Substitutions in a minibinder against a DUF2069 domain-containing protein

The target is a DUF2069 domain-containing protein from Aeromonadaceae.

Target sequence: MTTALARKLALTGYLGLIAWVALWHGVLSPHPELGAGFMLTMWLPWLFIPMPGMLRGNPYTHAWAVFLIMPYFLHSLTLLWVDEGERWLALVELLLATTMFIGNSYYAKLRGRELGLSIRKKKKD

Starting binder sequence: GLLKLLIKILKEPAIMYIEIKEFAKKVQKIENPEERERERLKLKEMYFEYPLDIWVQGYKLFIELQQ

In silico complex, binder last:
């Protein structure tokens, strides 16, 4: 796993997850009683918190953003387990969350090591 | 293992989600607009608690993965 591949996986999962949450609750399967607005308010805004650091490639941001993935990972698993009507939608969310988890975790590790090696090389002289 | 941990973490949210779905079905059958709105507000309160529980379980999972 290269740093570049890890970043591609992280951003694909992250931006895909934002798009999918918006599409799921806004268009494909809006809640009949609670409405699309309420559901989007509960699930979408949190995903924008790490966006500046994610887009800049900050390895620290990639590390703590894994915490924000956990609810989406668990929510998707919950629906796959018990929700007959929305399992397909939940499966896509699970795949995107898993992709982001792998990408963020490896990018934070690999990029952090690159920065440490770069600093050490400069100091050698 | 990992499957046993996930089942333990998901049990409470799964029960909450099932209860919410069953209550939402009952609300959909209410014809009186005033009664339906009161019950829809109860549904909102129930659904507000579900993501909070998921976030709590997510925090627990996150901590386990950092070990």
């Amino acid at each position: 796993m290269t740093t570049a591949l890890a970043r591609k996986l992280a951003l694909t999962g992250y931006l895909g997850l934002i798009a999918w949450v918006a599409l799921w609750h806004g268009v494909l399967s809006p809640h009949p009683e609670l409405g699309a607005g309420f559901m989007l308010t509960m699930w979408l805004p949190w995903l924008f918190i790490p966006m500046p650091g994610m887009l800049r490639g900050n390895p620290y941001t990639h590390a703590w953003a894994v915490f924000l993935i956990m609810p989406y990972f668990l929510h998707s698993l919950t629906l796959l387990w018990v929700d007959e009507g929305e399992r397909w939608l939940a499966l896509v969310e699970l795949l995107l969350a898993t992709t982001m988890f792998i990408g963020n975790s490896y990018y934070a590790k690999l990029r952090g090591r690159e920065l440490g090696l770069s600093i050490r090389k400069k100091k050698k002289d | 293992g990992l499957l046993k941990l996930l089942i333990k973490i998901l049990k409470e949210p799964a029960i909450m989600y099932i209860e919410i779905k069953e209550f939402a079905k009952k609300v959909q059958k209410i014809e009186n607009p005033e009664e339906r709105e009161r019950e829809r507000l109860k549904l909102k309160e129930m659904y507000f608690e579900y993501p909070l529980d998921i976030w709590v379980q997510g925090y627990k999972l996150f901590i386990e993965l950092q070990q």

All structures and binding effects here are computational predictions, with no experimental measurement behind them.

Q: What happens when the starting binder takes P to L at position 13 and Q to A at position 28, both in its first helix?

A: Predicted binding is stronger, and this variant becomes the parent, the design that subsequent substitutions build on. Binder P13 only grazed target T78, whereas L13 rests against target L74. Leucine suits both a helix and a nonpolar neighbor. A28 gives up most of the contact Q28 had with target E33, and binder Y50 loses its hydrogen bond to target H75. Neither substitution can be credited alone.

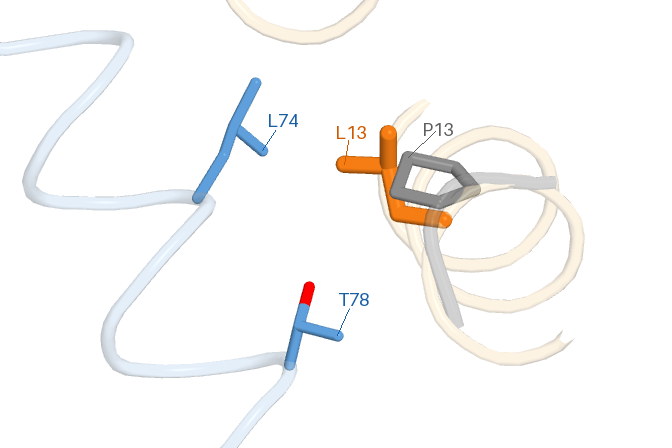
P to L at position 13 beside target L74 and T78, with the old side chain gray, the new one orange and target residues blue. These views use one predicted model apiece and draw its polar contacts as dashes; the discussion ignores those that don't recur across predictions.

Q: What does L to N at position 65, in the binder's second helix, do?

A: Predicted binding is much weaker, so the parent stays. Binder L65 lay against target M70 and F101, and the variant cannot be placed reliably on the target. A polar amide is probably a poor partner for these greasy side chains.

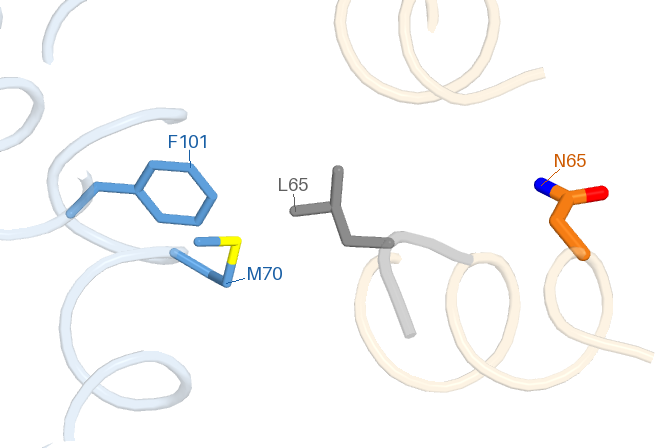
L to N at position 65, overlaid on the parent's pose, with target M70 and F101.

Q: How do Q to M at position 57 and L to Y at position 61, both in the second helix, fare?

A: The pair is predicted to destabilize the complex and is dropped. Binder position 57 only brushes target L74 either way. L61 fitted against target M70 and L74, while Y61 just skims M70. The ring may fit poorly, though its effect is not isolated.

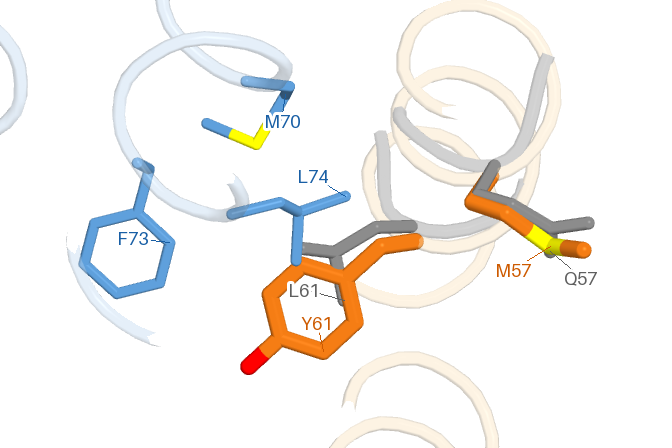
Q to M at position 57 and L to Y at position 61, with target M70, F73 and L74.

Q: What follows from A to L at position 14, in the first helix?

A: The parent is kept, as predicted binding is far weaker. Binder A14 sat against target W81. L14 also reaches target T78 and V82, but binder K11 loses W81. The extra bulk probably crowds a closely fitting spot, so more contact need not mean a better fit.

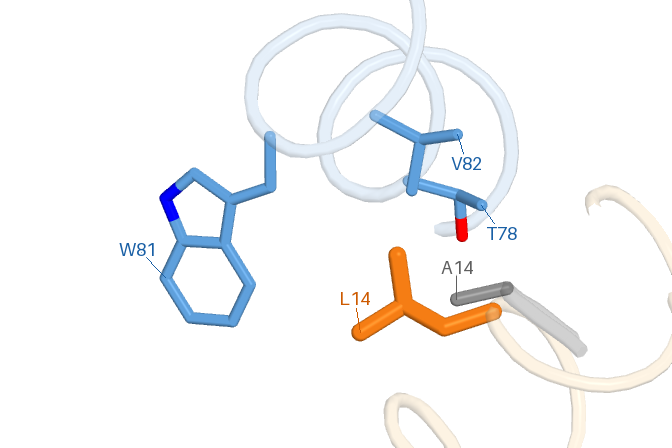
A to L at position 14, with target T78, W81 and V82.

Q: What is the effect of L to F at position 13?

A: It is predicted to destabilize the complex greatly and is discarded. Binder L13 nestled against target L74, but F13 makes only glancing contact with L74 and T78, and binder L61 loses L74 too. A rigid ring seems to be the wrong shape here.

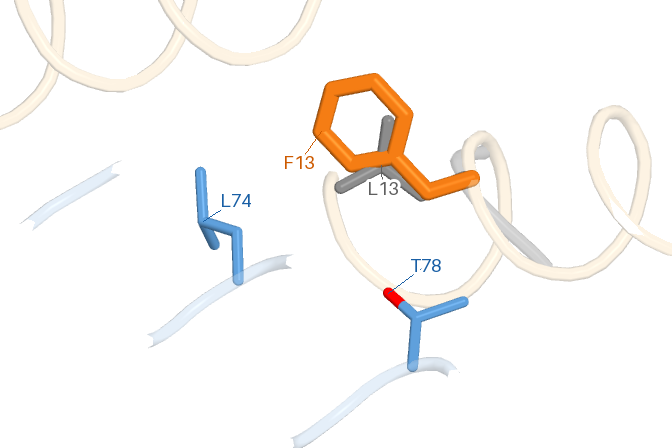
L to F at position 13, with target L74 and T78.

Q: What about Y to E at position 47, in the second helix?

A: Predicted binding is far weaker, and the tyrosine stays. Binder Y47 lies among target L34, F38, M39 and M42 and hydrogen-bonds to target W43. With E47, no dependable binding arrangement emerges. Glutamate lacks the ring and would bring a charge into largely nonpolar surroundings.

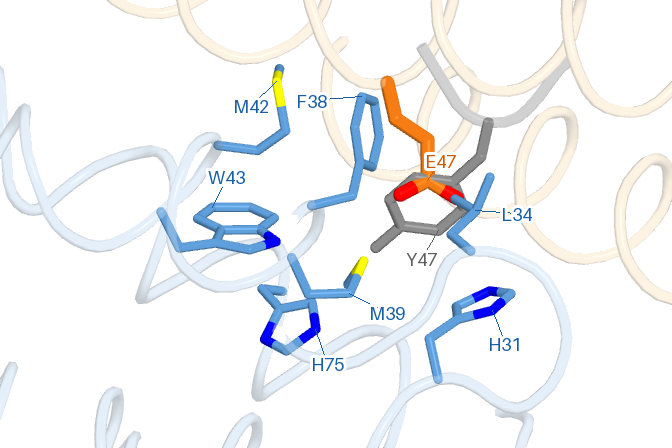
Y to E at position 47, with target H31, L34, F38, M39, M42, W43 and H75.

Q: How does L to M at position 13 compare with the parent?

A: Its predicted binding is weaker, so leucine remains. Binder M13 leans on target T78 instead of L74, and binder P51 loses target W43. Methionine is also nonpolar, but its flexible, unbranched chain apparently does not reproduce leucine's fit.

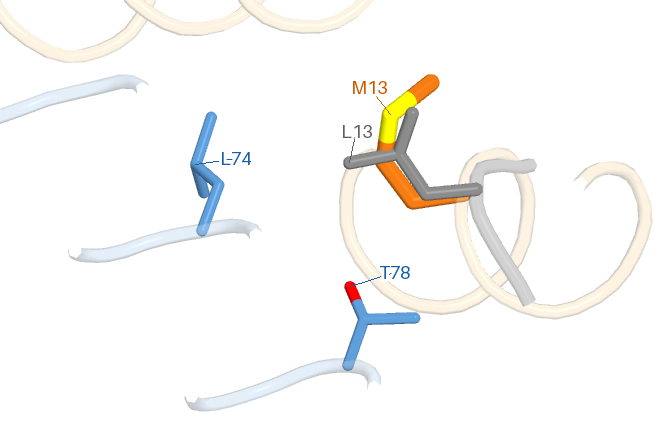
L to M at position 13, with target L74 and T78.

Q: What comes of A to E at position 24 with A to R at position 28, both in the first helix?

A: Together they are predicted to destabilize the complex, and neither is kept. The alanines hardly met the target loop holding H31 and E33. Binder E24 now hydrogen-bonds to H31, and R28 lies against E33. However, the salt bridge from binder K21 to target D83 and the hydrogen bond from binder Y47 to target W43 disappear, which may outweigh those gains.

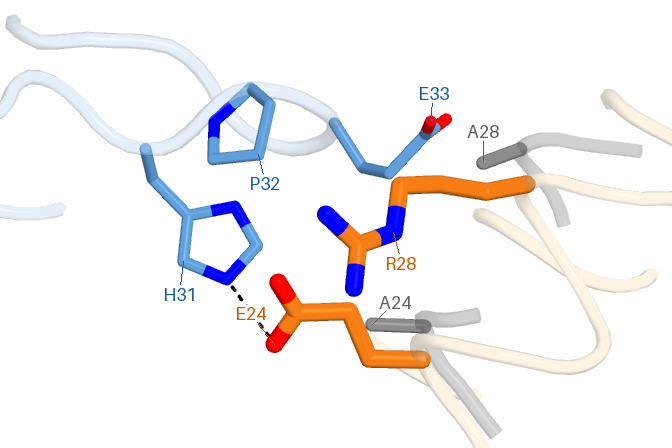
A to E at position 24 and A to R at position 28, with target H31, P32 and E33.

Q: What does L to Y at position 6, in the first helix, do?

A: Predicted binding becomes much weaker, and the parent stands. Binder L6 rested on target L77, while Y6 finds no lasting partner. Binder L61 also loses target M70 and L74, and binder F62 loses target V66, suggesting that the larger side chain unsettles the neighboring helix.

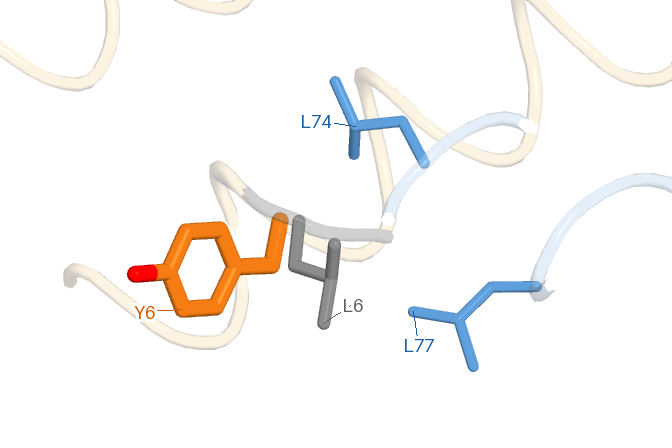
L to Y at position 6, with target L74 and L77.

Q: What happens with I to V at position 54, in the second helix?

A: This substitution is predicted to stabilize the complex, giving a new parent. Binder I54 touched target W43, P71, L74 and H75. V54 keeps only W43 and P71, while binder Y50 regains contact with W43. Removing a methyl group may ease crowding and let the neighbors settle.

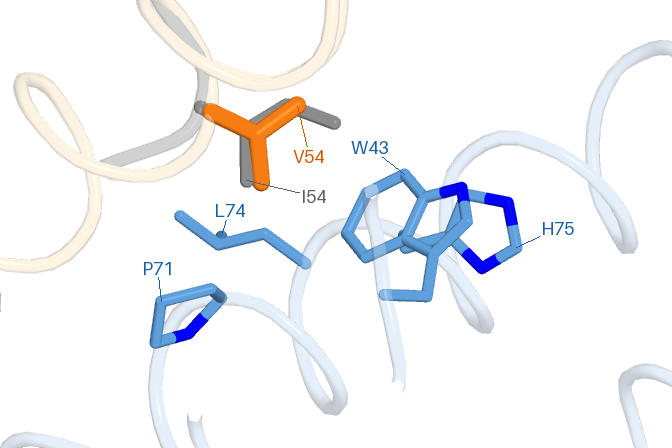
I to V at position 54, with target W43, P71, L74 and H75.

Q: How does a variant with I to T at position 9 and Y to M at position 47, one in each helix, fare?

A: Predicted binding is far weaker, and the variant is set aside. Its position on the target is uncertain. Binder I9 covered target L74, and threonine is smaller and more polar. Methionine lacks the ring of binder Y47 and its hydrogen bond to target W43. Either loss, or both, could be responsible.

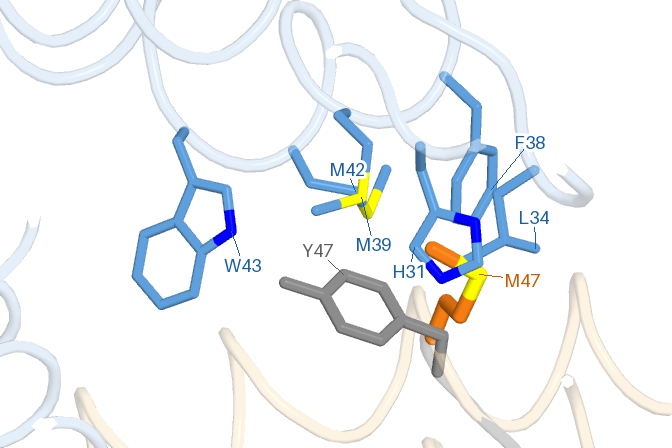
Y to M at position 47, overlaid on the parent's pose, with target H31, L34, F38, M39, M42 and W43.

Q: And Y to R at position 47?

A: The substitution is predicted to destabilize the complex severely and is not adopted. No trustworthy arrangement is found with binder R47. Both charges now fare badly here, suggesting that the patch around target F38, M39 and M42 prefers tyrosine's broad, uncharged ring.

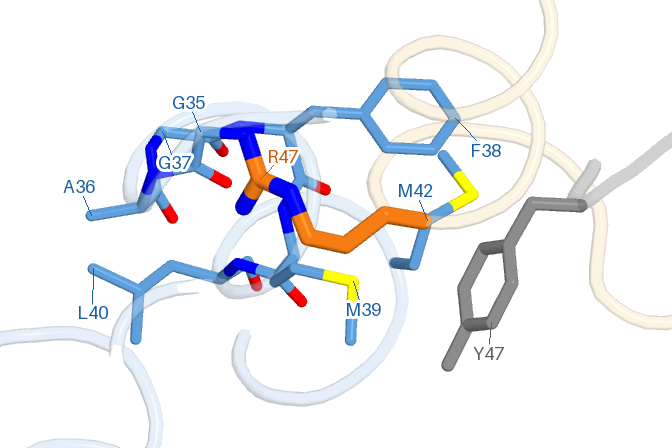
Y to R at position 47, overlaid on the parent's pose, with target G35, A36, G37, F38, M39, L40 and M42.

Q: What is the result of W to V at position 55, in the second helix?

A: Much weaker binding is predicted, so tryptophan stays. Binder W55 spanned target W46, F67, L68 and P71, whereas V55 reaches only P71. Valine is nonpolar but probably too small to cover this wide hydrophobic surface.

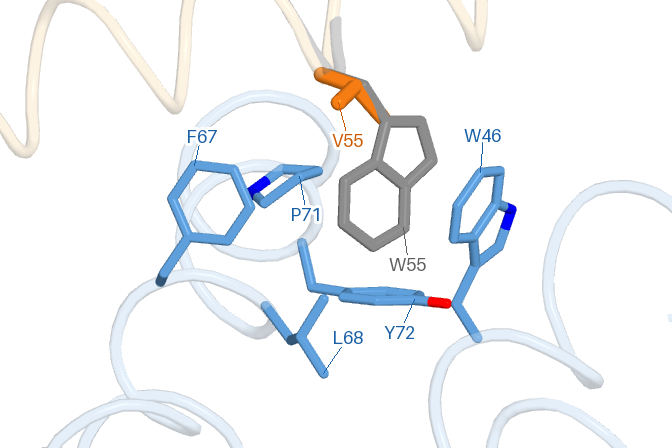
W to V at position 55, with target W46, F67, L68, P71 and Y72.

Q: What about L to V at position 13?

A: Predicted binding is weaker, leaving the parent in place. In this parent, binder L13 meets both target L74 and T78, but the shorter V13 keeps only T78. Nearby binder residues gain contacts, apparently without compensating. Like phenylalanine and methionine, valine loses the close fit to L74.

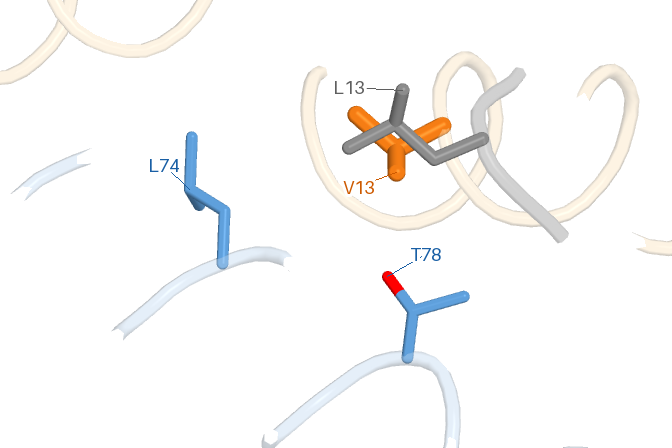
L to V at position 13, with target L74 and T78.

Q: What follows from K to R at position 21, in the first helix, with L to E at position 43, in the second?

A: The pair is predicted to destabilize the complex strongly and is dropped. Binder R21 trades the lysine's salt bridge with target D83 for a hydrogen bond to the backbone of target V82. Binder L43 lay against target E33 and L34, but E43 holds neither, perhaps repelled by E33. Binder Y47 also loses its hydrogen bond to target W43. The two substitutions' effects cannot be separated.

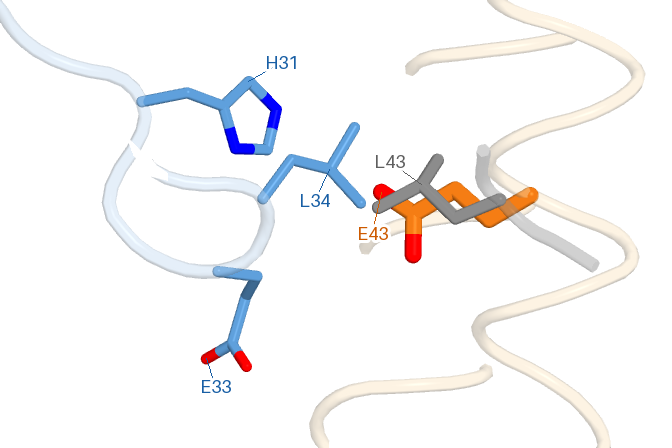
L to E at position 43, with target H31, E33 and L34.

Q: What does A to G at position 28 do?

A: Predicted binding is essentially unchanged, and the parent keeps its alanine. Both binder residues merely brush target E33, so the methyl group seems to contribute little.

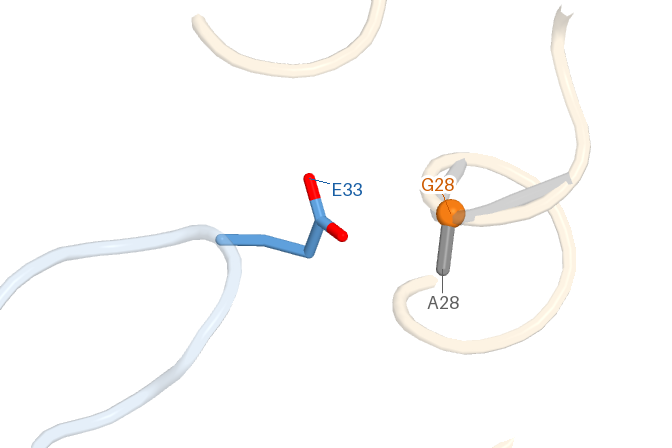
A to G at position 28, with target E33.

Q: How do L to H at position 10 and Y to N at position 59, one in each helix, fare?

A: Predicted binding is much weaker, and neither is carried forward. Binder L10 lay against target L77 and W81, and binder Y59 against target F67. The variant has no reliable placement. Both substitutions put more polar groups against hydrophobic partners, but their shares of the loss are unknown.

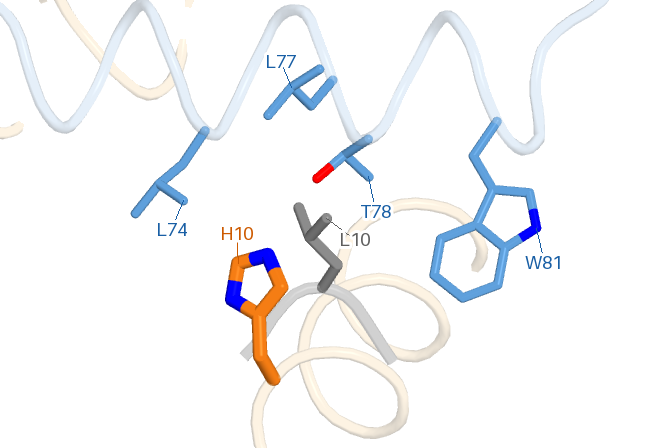
L to H at position 10, overlaid on the parent's pose, with target L74, L77, T78 and W81.

Q: What is the effect of P to H at position 51, in the second helix?

A: Predicted binding is stronger, and the variant becomes the parent. Binder H51 keeps the proline's contacts with target M42 and W43 and adds a hydrogen bond to the M42 backbone, although binder Y50 and V54 lose contact with W43. The new bond may explain the gain, as may removing a proline from a helix.

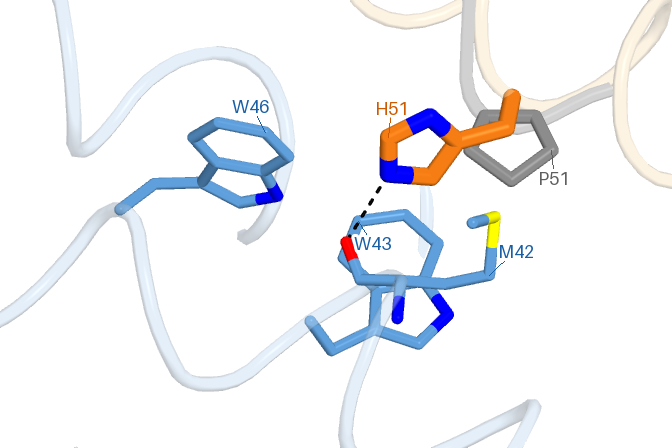
P to H at position 51, with target M42, W43 and W46.

Q: What happens with V to G at position 54?

A: Predicted binding stays about level, and valine is retained. Binder V54 rested on target P71, while G54 only grazes P71 and L74. Binder H51 now reaches target W46, possibly offsetting the loss. Together with valine's advantage over isoleucine, this suggests that position 54 needs little bulk.

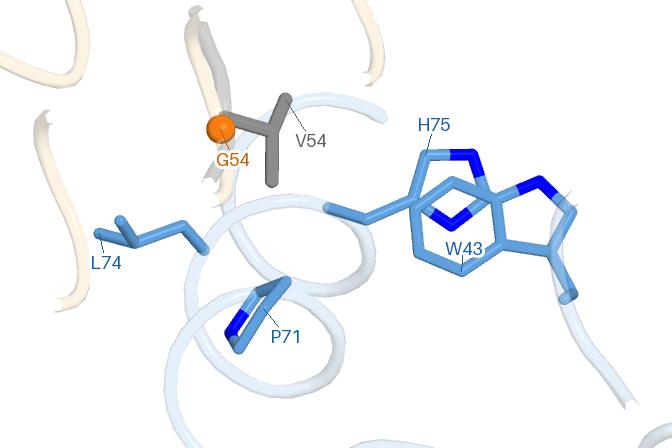
V to G at position 54, with target W43, P71, L74 and H75.

The best design overall carries P to L at position 13, Q to A at position 28, P to H at position 51 and I to V at position 54. Its interface is modelled with confidence, and its predicted binding is far stronger than that of the starting binder.

Final binder sequence: GLLKLLIKILKELAIMYIEIKEFAKKVAKIENPEERERERLKLKEMYFEYHLDVWVQGYKLFIELQQ

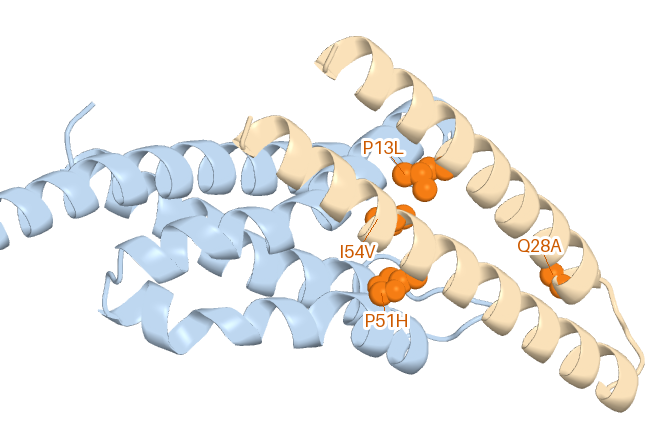
The whole final complex, with the target pale blue, the binder pale orange and side chains that differ from the start as orange spheres.

For this target, the predictions favor well-fitted nonpolar side chains against its helices. On the binder's first helix, that means leucine at position 6 against target L77, leucine at 13 against target L74 and T78, and a small alanine at 14 against target W81. On the second, they favor tyrosine at 47 in the patch around target F38 and M42, tryptophan at 55 across target W46, F67, L68 and P71, and leucine at 65 against target M70 and F101. Histidine suits position 51, where it can hydrogen-bond to the target backbone. Position 54 does well with valine or glycine, and 28 with alanine or glycine.

Binder I9, L10, L43, Y59 and L61 add nonpolar contacts, and K21 pairs with target D83. These look worth keeping, though each was changed only alongside another position. The predictions argue against extra bulk at 6 and 14, an aromatic ring at 13, charge at 47, a small side chain at 55 and a polar one at 65.